# Nanobody substitutions at a helical surface of an EthD domain protein

The nanobody covers a glycine-rich helical stretch and the adjoining loop and strand of an EthD domain-containing protein from Alphaproteobacteria. This surface mixes exposed backbone, hydrophobic side chains and a few charges. All structures and effects are computed rather than measured, with each outcome drawn from a comparison of predicted interfaces.

Target sequence: MPITLQVIYPASADASFDYDYYLDSHLPLVQEHWGEMIEGVEVAKGLASGPDVPPAYLVITTITFPDMETLDKAMGEAGGVIVDDVPNFTNVRPQILIGELIHG

Starting nanobody, the first working design: EVQLVESGGGLVQPGGSLTLSCAASGFTVRDSNMAWYRQAPGKKRELVAYILFIDYPFYMDSVKGRFTISRDNAKNSVYLQMNSLRAEDTAVYYCAKRPRGGGGLGNEEDAYWGQGTLVTVSS

Structure prediction before any mutation:
């Protein structure tokens, strides 16, 4: 059963996010370390939390792993390196959700 | 100045429990990757547990399910809850601040260390 790692960047008045760095530097860093272990990466930029409602989240990234063992290995091998890059593109503290892909 | 002060070590029987504490100053634990290491007599220092600043923990295989690393940001402190202790857990335990960019199980050479606290597990 595939396992998802969702990295969620909440919006706020003081939040900043460097999308160019994220796409051009951070995601390549993720691919460098985890590319052989992950099944996919999807990045959604928040548009709205409803009609005329500002987005509650700036970005939600979903990384899919084949199982929990692979996710644990990925985090143990390079989780620190990847997470330590976060201040280079945002002042937001990300939230993490580890999920089981139950439909898709 | 970065300072780390470990406490909570002592003598305990096999199967017992201890809580180690690490009081930090000179930096903010909330924003740091933190770790516990141990060194048994005649052995090299080894990583026991590691926690990323996003509160994602890691454990060496021999302590998984028995040890829990945590932090208290209000007290600027890190803890290691040790349950079901075994004779092989006998060691001096060190709290460490890990530099950024060191990977999940980074090189201990780049860490800032405390003085250590002795844990002895004996009948």
């Amino acid at each position: 059963m595939p396992i998802t790692l969702q990295v969620i960047y909440p919006a706020s008045a003081d939040a900043s996010f460097d999308y160019d760095y994220y796409l051009d530097s951070h995601l390549p860093l993720v691919q460098e370390h985890w590319g052989e272990m992950i099944e996919g990466v999807e990045v959604a930029k928040g548009l709205a939390s409803g009609p005329d409602v500002p987005p509650a989240y700036l970005v939600i990234t979903t990384i899919t792993f084949p199982d929990m063992e692979t996710l644990d290995k990925a985090m143990g091998e390079a989780g620190g390196v990847i997470v330590d890059d976060v201040p280079n593109f945002t002042n937001v503290r990300p939230q993490i959700l580890i999920g089981e892909l139950i439909h898709g | 100045e970065v300072q780390l002060v470990e406490s909570g070590g002592g003598l305990v029987q096999p199967g017992g429990s201890l809580t180690l504490s690490c009081a930090a100053s000179g930096f903010t634990v909330r924003d740091s990757n933190m770790a516990w290491y141990r060194q048994a007599p005649g052995k090299k220092r080894e990583l026991v547990a590691y926690i990323l600043f996003i509160d994602y923990p890691f454990y060496m295989d021999s302590v998984k399910g028995r040890f829990t690393i945590s932090r208290d940001n209000a007290k600027n402190s890190v803890y290691l809850q040790m349950n079901s202790l075994r004779a092989e857990d006998t060691a001096v335990y060190y709290c460490a601040k890990r530099p950024r960019g060191g990977g999940g199980l980074g090189n201990e050479e780049d860490a800032y260390w405390g003085q250590g606290t002795l844990v002895t597990v004996s009948s």

Variant 1. Phe53Tyr/Ile54Leu/Arg100Asn alters CDR2 residues that rest on target Val83 and a CDR3 arginine that hydrogen-bonds to the backbone of target Asp84. Predicted affinity decreases relative to the working design. The complex cannot be modelled reliably, so contacts offer no explanation.

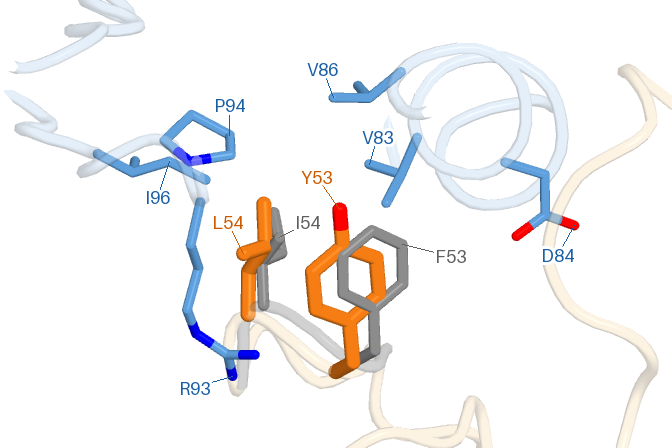
Ile54Leu and Phe53Tyr near target Val83, Arg93 and Ile96, with old side chains gray, new ones orange and target residues blue. Each close-up shows one of several predicted models, with close polar atoms joined by dashes; the discussion ignores those that don't recur across predictions.

Variant 2. Tyr56Arg/Phe58Pro/Gly101Ala/Gly104Leu replaces CDR2 rings lying on target Met75, along with CDR3 glycines that respectively hydrogen-bond to target Asp84 and graze Glu77. Computed binding goes down sharply. The pose is uncertain, although loss of aromatic cover over the methionine is a plausible cost.

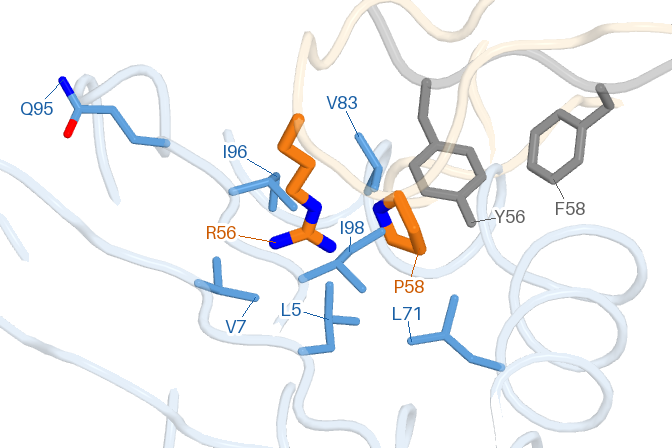
Tyr56Arg and Phe58Pro, laid onto the earlier pose, with target Leu71, Ile96 and Ile98.

Variant 3. In Phe58Thr/Arg100Tyr/Gly101His/Gly103Met, the original phenylalanine contacts target Met75 and Gly76, Arg100 and Gly101 engage target Asp84, and Gly103 skims target Val81. The variant scores far below the working design. No dependable pose emerges, and the substitutions cannot be separated.

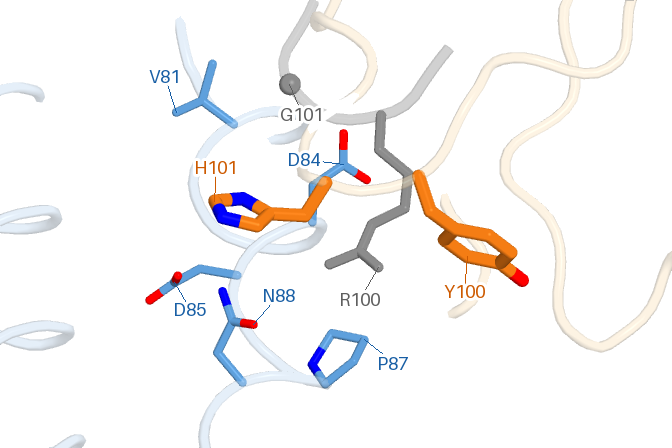
Arg100Tyr and Gly101His beside target Val81, Asp84 and Pro87.

Variant 4. Tyr50Ser/Gly101Arg changes a CDR2 tyrosine in faint contact with target Gly80 and the glycine whose backbone bonds to target Asp84. Predicted affinity decreases greatly, and the binder's placement is unresolved. A long side chain may not fit where glycine approaches the helix.

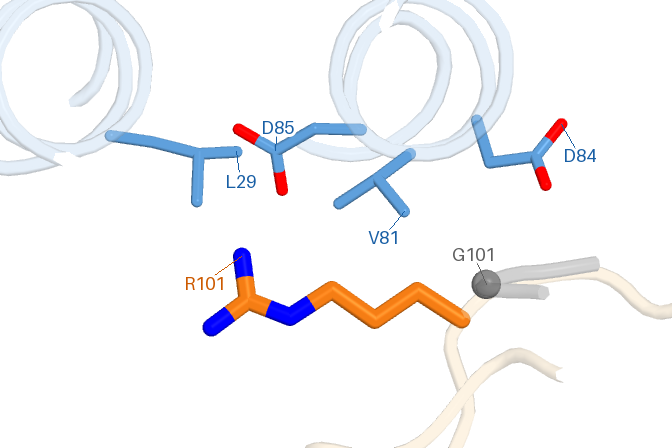
Gly101Arg with target Val81, Asp84 and Asp85.

Variant 5. Asn33Tyr/Ile54Thr/Gly101Ile replaces hydrogen-bond partners of target Asp84 in CDR1 and CDR3, plus the isoleucine against target Val83, Pro94 and Ile96. Computed binding goes down steeply, again without a trustworthy pose. Every variant replacing Gly101 fares poorly, suggesting a need for its small size or flexibility, though none isolates it.

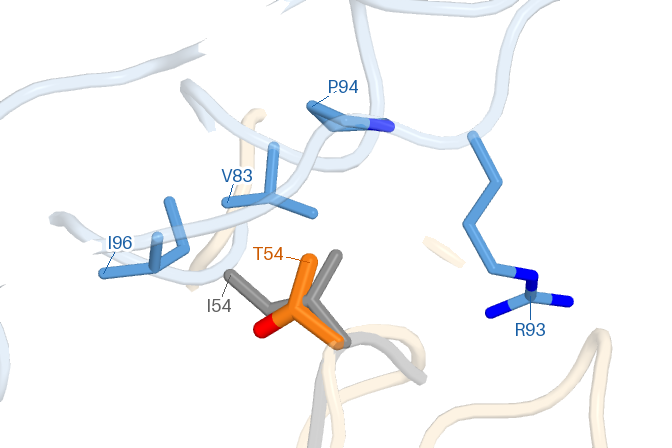
Ile54Thr, laid onto the earlier pose, among target Val83, Pro94 and Ile96.

Variant 6. Phe53Trp/Leu105Glu enlarges the CDR2 ring on target Val83 and puts a charge in place of a CDR3 leucine that brushes target Gly76. Predicted affinity increases greatly, and both substitutions enter the working design. Trp53 spreads over target Val83, Val86, Pro87, Arg93 and Pro94, keeps the backbone bond to Arg93 and adds a hydrogen bond to Asp84. Glu105 makes no lasting contact, so the indole, with its broad face and NH donor, is the likelier contributor, although it is not tested alone.

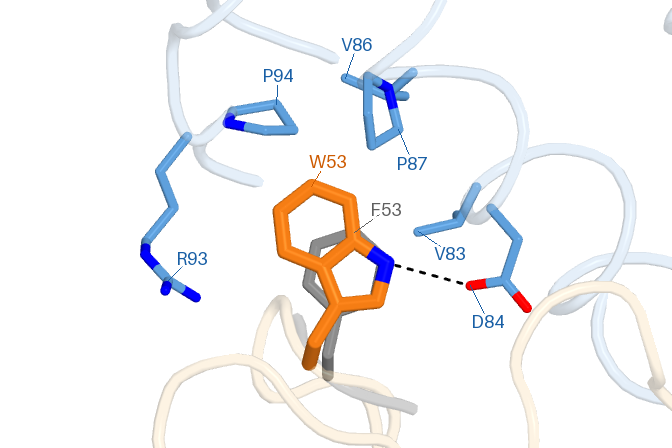
Phe53Trp with target Val83, Asp84, Val86, Pro87, Arg93 and Pro94.

Variant 7. Arg30Glu/Leu52Tyr/Gly104Pro changes a CDR1 arginine beside the like-charged target Arg93, a CDR2 leucine on target Gly80 and Val83, and a glycine without a stable partner. The variant scores above the working design and replaces it. Glu30 forms a salt bridge with target Arg93, Tyr52 extends to target Met75 and bonds to the Met75 and Gly80 backbone, and Pro104 rests on target Gly76. In the framework, binder Lys64 pairs with target Asp72, while binder Arg71 nears target Arg93. Charge pairing, wider packing and a stiffer loop may all contribute.

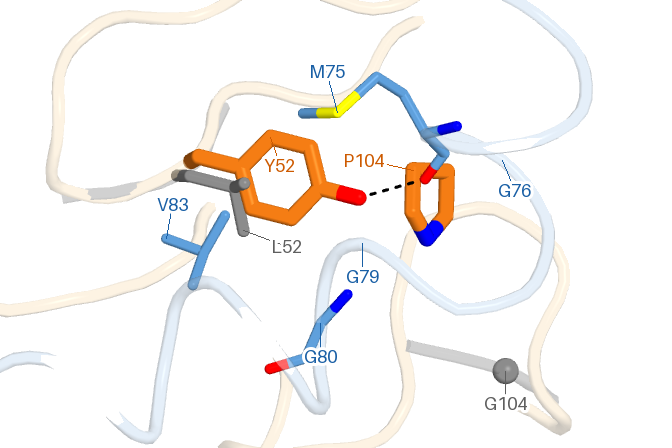
Leu52Tyr and Gly104Pro along target Met75, Gly76, Gly80 and Val83.

Variant 8. Arg100Lys/Gly102Asp/Gly103Ser/Gly106Asp is confined to CDR3, where Arg100 lies on target Asp84, Gly103 grazes target Gly80 and the other glycines lack persistent contacts. Computed binding goes up, and all four substitutions are carried forward. Ser103 hydrogen-bonds to the backbone of target Glu77, Gly79 and Gly80 and sits against Glu77 and Ala78. Lys100 stays on target Asp84, and the new aspartates hardly reach the surface. A small hydroxyl side chain plausibly suits the exposed helix backbone, but its share of the gain is unknown.

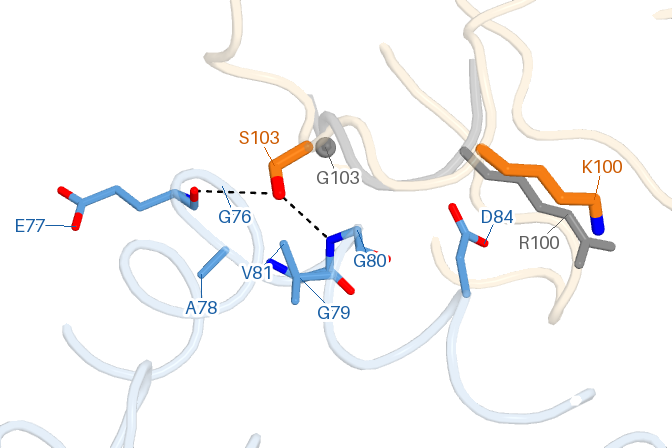
Gly103Ser and Arg100Lys with target Glu77, Gly79, Gly80 and Asp84.

Variant 9. Glu30Asp/Trp53Ala/Asp102Ser shortens the acid at target Arg93, removes the indole lying between target Val83 and Pro94, and changes an aspartate at the interface edge. Predicted affinity decreases. Ala53 retains only the backbone bond to target Arg93, and binder Ile54 leaves target Ile96. Binder Asp30 and Asp55 form salt bridges to that arginine as Asp31 lets go, which apparently does not offset the lost packing.

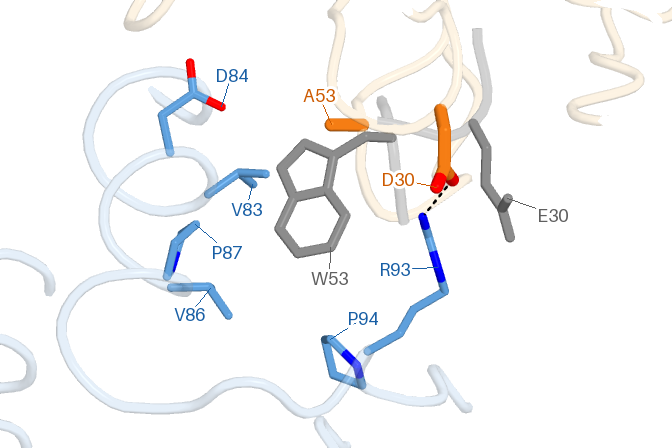
Trp53Ala and Glu30Asp near target Val83, Pro87, Arg93 and Pro94.

Variant 10. Tyr52Arg/Asp102Glu replaces the ring covering target Met75, Gly79, Gly80 and Val83 and lengthens the peripheral aspartate. The result scores far below the working design. Arg52 still bonds to the target Met75 backbone but loses the packing there and the bond to Gly80, while Glu102 has no regular partner. The salt bridge from binder Lys64 also disappears. A flexible, charged chain probably matches this uncharged patch less well than a ring.

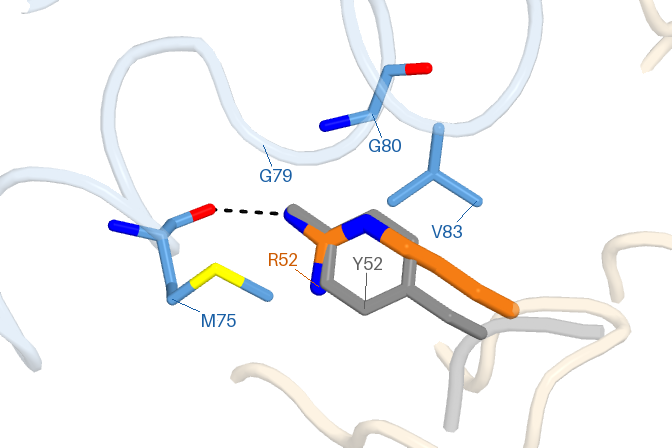
Tyr52Arg against target Met75, Gly79, Gly80 and Val83.

Variant 11. Phe58Ile/Lys100Arg/Ser103Gly/Pro104Gly changes the phenylalanine and proline on target Gly76, the lysine on target Asp84 and the serine bonded to the helix backbone. Computed binding goes down markedly. Ile58 and Arg100 remain in contact, but the new glycines make almost none, and binder Glu105 loses its hold on target Gly76. A more flexible CDR3 may be lifting off the helix.

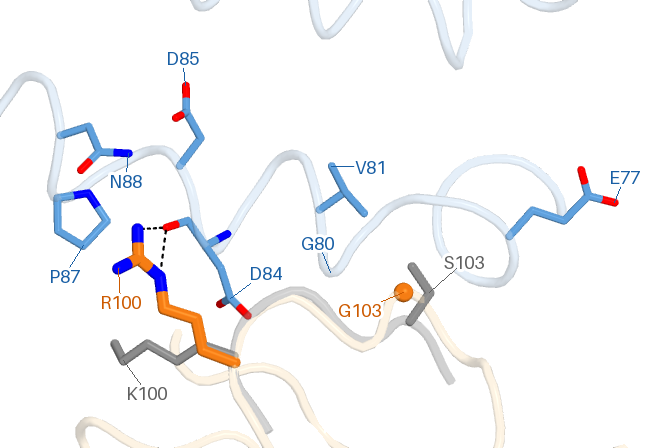
Ser103Gly and Lys100Arg with target Glu77, Gly80, Val81 and Asp84.

Variant 12. Tyr56Lys/Ser103Asn replaces the ring on target Met75, Ile96 and Ile98 and the serine bonded to target Glu77, Gly79 and Gly80. A large decrease in predicted affinity follows. Asn103 preserves those backbone bonds and also reaches target Val81, whereas Lys56 loses target Ile96. Placing a charge among hydrophobic side chains is a likely cost, although the bulkier asparagine may share responsibility.

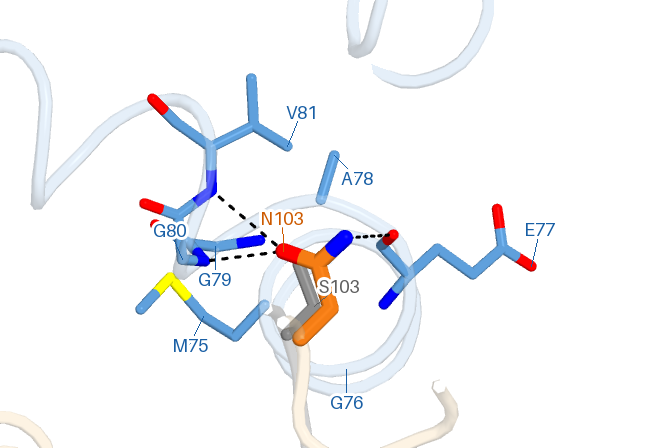
Ser103Asn beside target Glu77, Gly79, Gly80 and Val81.

Variant 13. Lys100Arg/Glu105Lys/Asp106Pro alters the lysine on target Asp84, a glutamate joined backbone to backbone with target Gly76, and an aspartate skimming target Glu77. Computed binding goes down substantially. Arg100 keeps its partner, but Lys105 only brushes target Glu77, Pro106 makes no stable contact, and binder Tyr52 and Ser103 lose some packing. Removing acids near the target glutamate looks favorable electrostatically, so a disturbed loop shape may outweigh that relief.

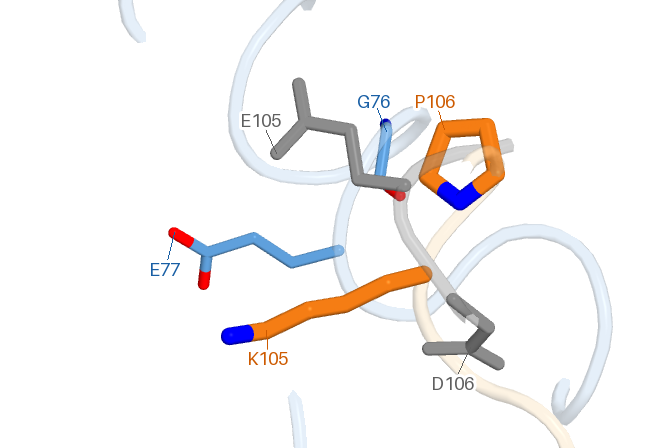
Glu105Lys and Asp106Pro near target Gly76 and Glu77.

Variant 14. Tyr52Leu/Trp53Phe/Glu105Leu restores the starting residues in place of the rings that meet at target Val83 and the glutamate on target Gly76. It scores far below the working design. Leu52 loses target Met75 and Gly80, and Phe53 loses target Val86, Pro94 and the Asp84 hydrogen bond. Leu105 keeps the backbone bond to target Gly76, which points tentatively to the smaller CDR2 side chains.

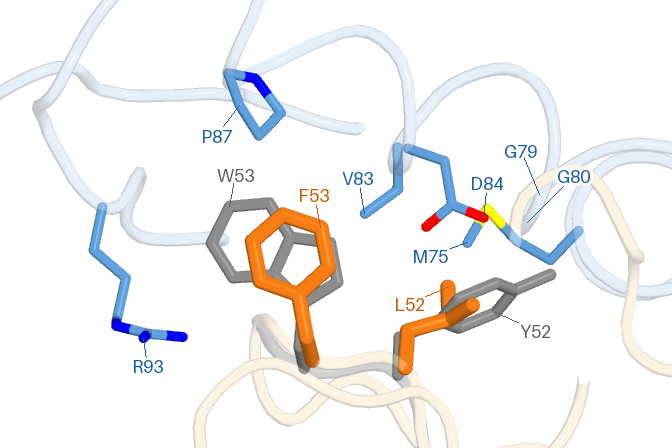
Trp53Phe and Tyr52Leu with target Met75, Val83, Asp84 and Pro87.

Variant 15. Glu30Asp/Phe58Tyr shortens the acid against target Arg93 and adds a hydroxyl to the ring on target Gly76. Predicted affinity is essentially unchanged, and the working design is retained. Asp30 trades packing and a backbone bond for a salt bridge with target Arg93, while Tyr58 touches target Met75 and Gly76. Both positions seem to tolerate close chemical relatives.

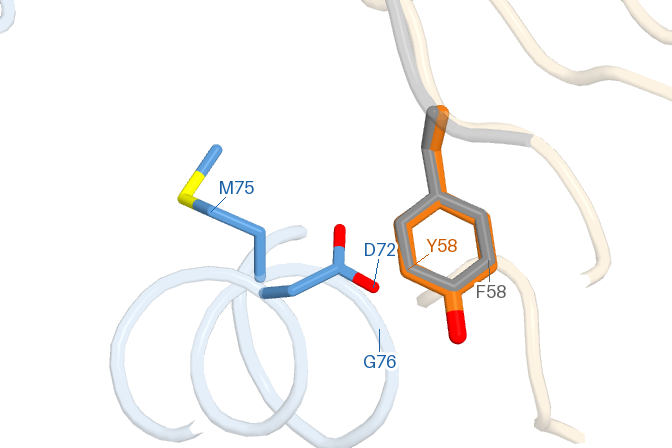
Phe58Tyr beside target Asp72, Met75 and Gly76.

Variant 16. Ile54Val/Tyr56Phe/Phe58Trp/Pro104Glu changes the isoleucine and tyrosine that share target Ile96, and the phenylalanine and proline that share target Gly76. Computed binding goes down by a wide margin. Phe56 gains target Leu71 and Trp58 bonds to the target Asp72 backbone, but Val54 falls short of target Ile96. Glu104 takes over the backbone bond to target Gly76 from Glu105, and binder Ser103 loses its bonds to target Gly79 and Gly80. Thinner packing at position 54 and a shifted CDR3 could each be responsible.

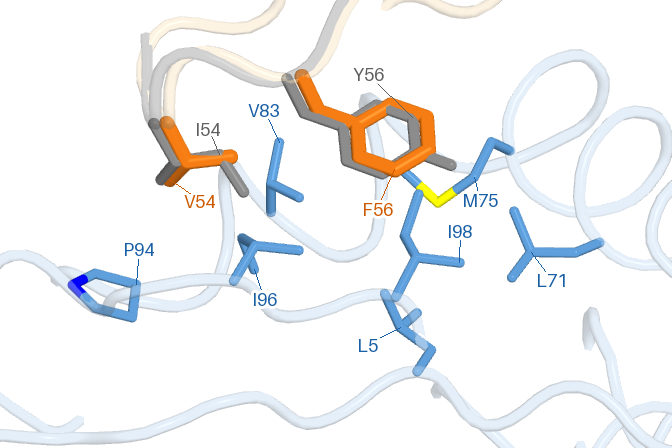
Tyr56Phe and Ile54Val among target Leu71, Met75, Pro94, Ile96 and Ile98.

Variant 17. Tyr52Phe/Pro57Ile/Glu105Asp alters the tyrosine bonded to the target Met75 and Gly80 backbone, a CDR2 proline without a steady partner, and the acid on target Gly76. The variant scores about level with the working design and is not adopted. Phe52 keeps most of the packing without the hydrogen bonds, Ile57 stays unengaged, and Asp105 holds target Gly76. The ring may matter more than its hydroxyl, though a new bond from binder Tyr56 to target Asp72 could mask a loss.

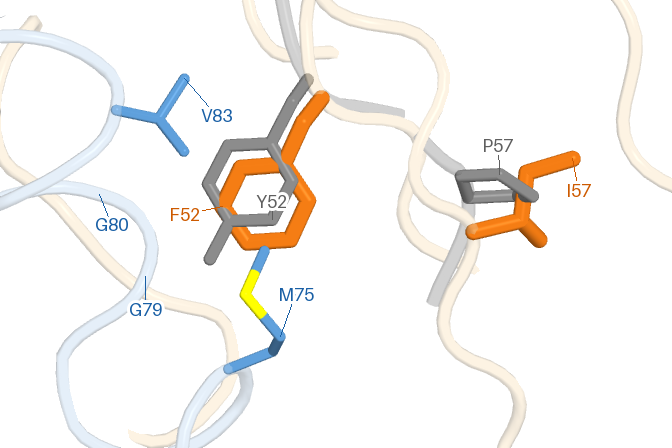
Tyr52Phe and Pro57Ile with target Met75, Gly79, Gly80 and Val83.

Variant 18. Trp53Tyr/Ser103Asp replaces the indole bonded to target Asp84 and the serine bonded to target Glu77, Gly79 and Gly80. Predicted affinity decreases sharply. Tyr53 loses target Asp84, Val86 and Pro94, Asp103 bonds to the backbone of target Gly80 and Val81, and binder Glu105 detaches from target Gly76. The smaller ring and an added negative charge beside target Glu77 are both plausible causes.

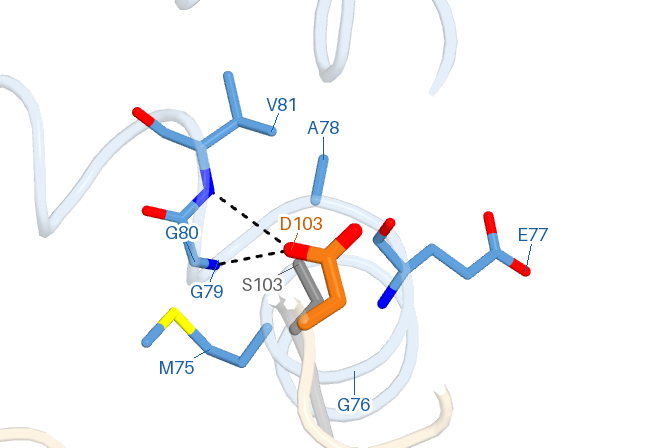
Ser103Asp along target Glu77, Ala78, Gly80 and Val81.

The best design overall is variant 8, which scores far above the start and has a confidently predicted interface. It accumulates Arg30Glu/Leu52Tyr/Phe53Trp/Arg100Lys/Gly102Asp/Gly103Ser/Gly104Pro/Leu105Glu/Gly106Asp.

Final sequence: EVQLVESGGGLVQPGGSLTLSCAASGFTVEDSNMAWYRQAPGKKRELVAYIYWIDYPFYMDSVKGRFTISRDNAKNSVYLQMNSLRAEDTAVYYCAKRPKGDSPEDNEEDAYWGQGTLVTVSS

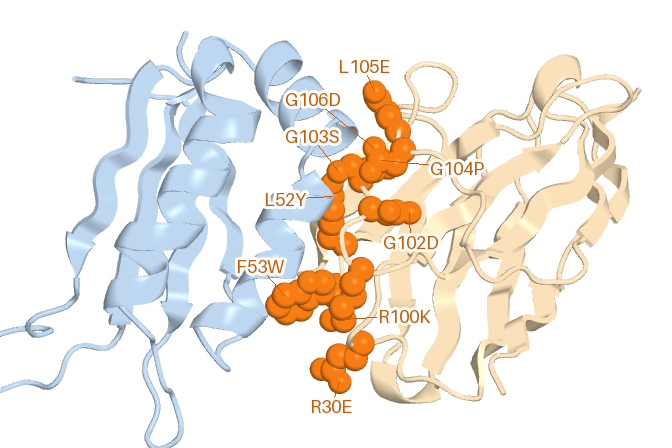
The final complex, with the target pale blue, the binder pale orange and side chains that differ from the start as orange spheres.

The predictions favor a binder that covers this target's hydrophobic residues with large CDR2 side chains, although every preference is inferred from combined substitutions. Tryptophan suits position 53, spanning target Val83, Val86, Pro87 and Pro94 while bonding to Asp84. Position 52 favors tyrosine or phenylalanine over the glycine-rich helix. Ile54 and Tyr56 cover the target strand around Ile96, and position 58 accepts phenylalanine or tyrosine.

In CDR3, the predictions favor a close fit to the helix: glycine at 101 beside target Asp84, serine at 103 on the exposed backbone, and proline at 104 followed by an acidic residue whose backbone meets target Gly76. In CDR1, either acid at position 30 complements target Arg93, while the retained Asp31 and Asn33 engage target Arg93 and Asp84, respectively. The predictions disfavor smaller residues at 53, positive charges at 52 or 56, any side chain at 101, and changes that pull positions 103 to 105 away from the helix.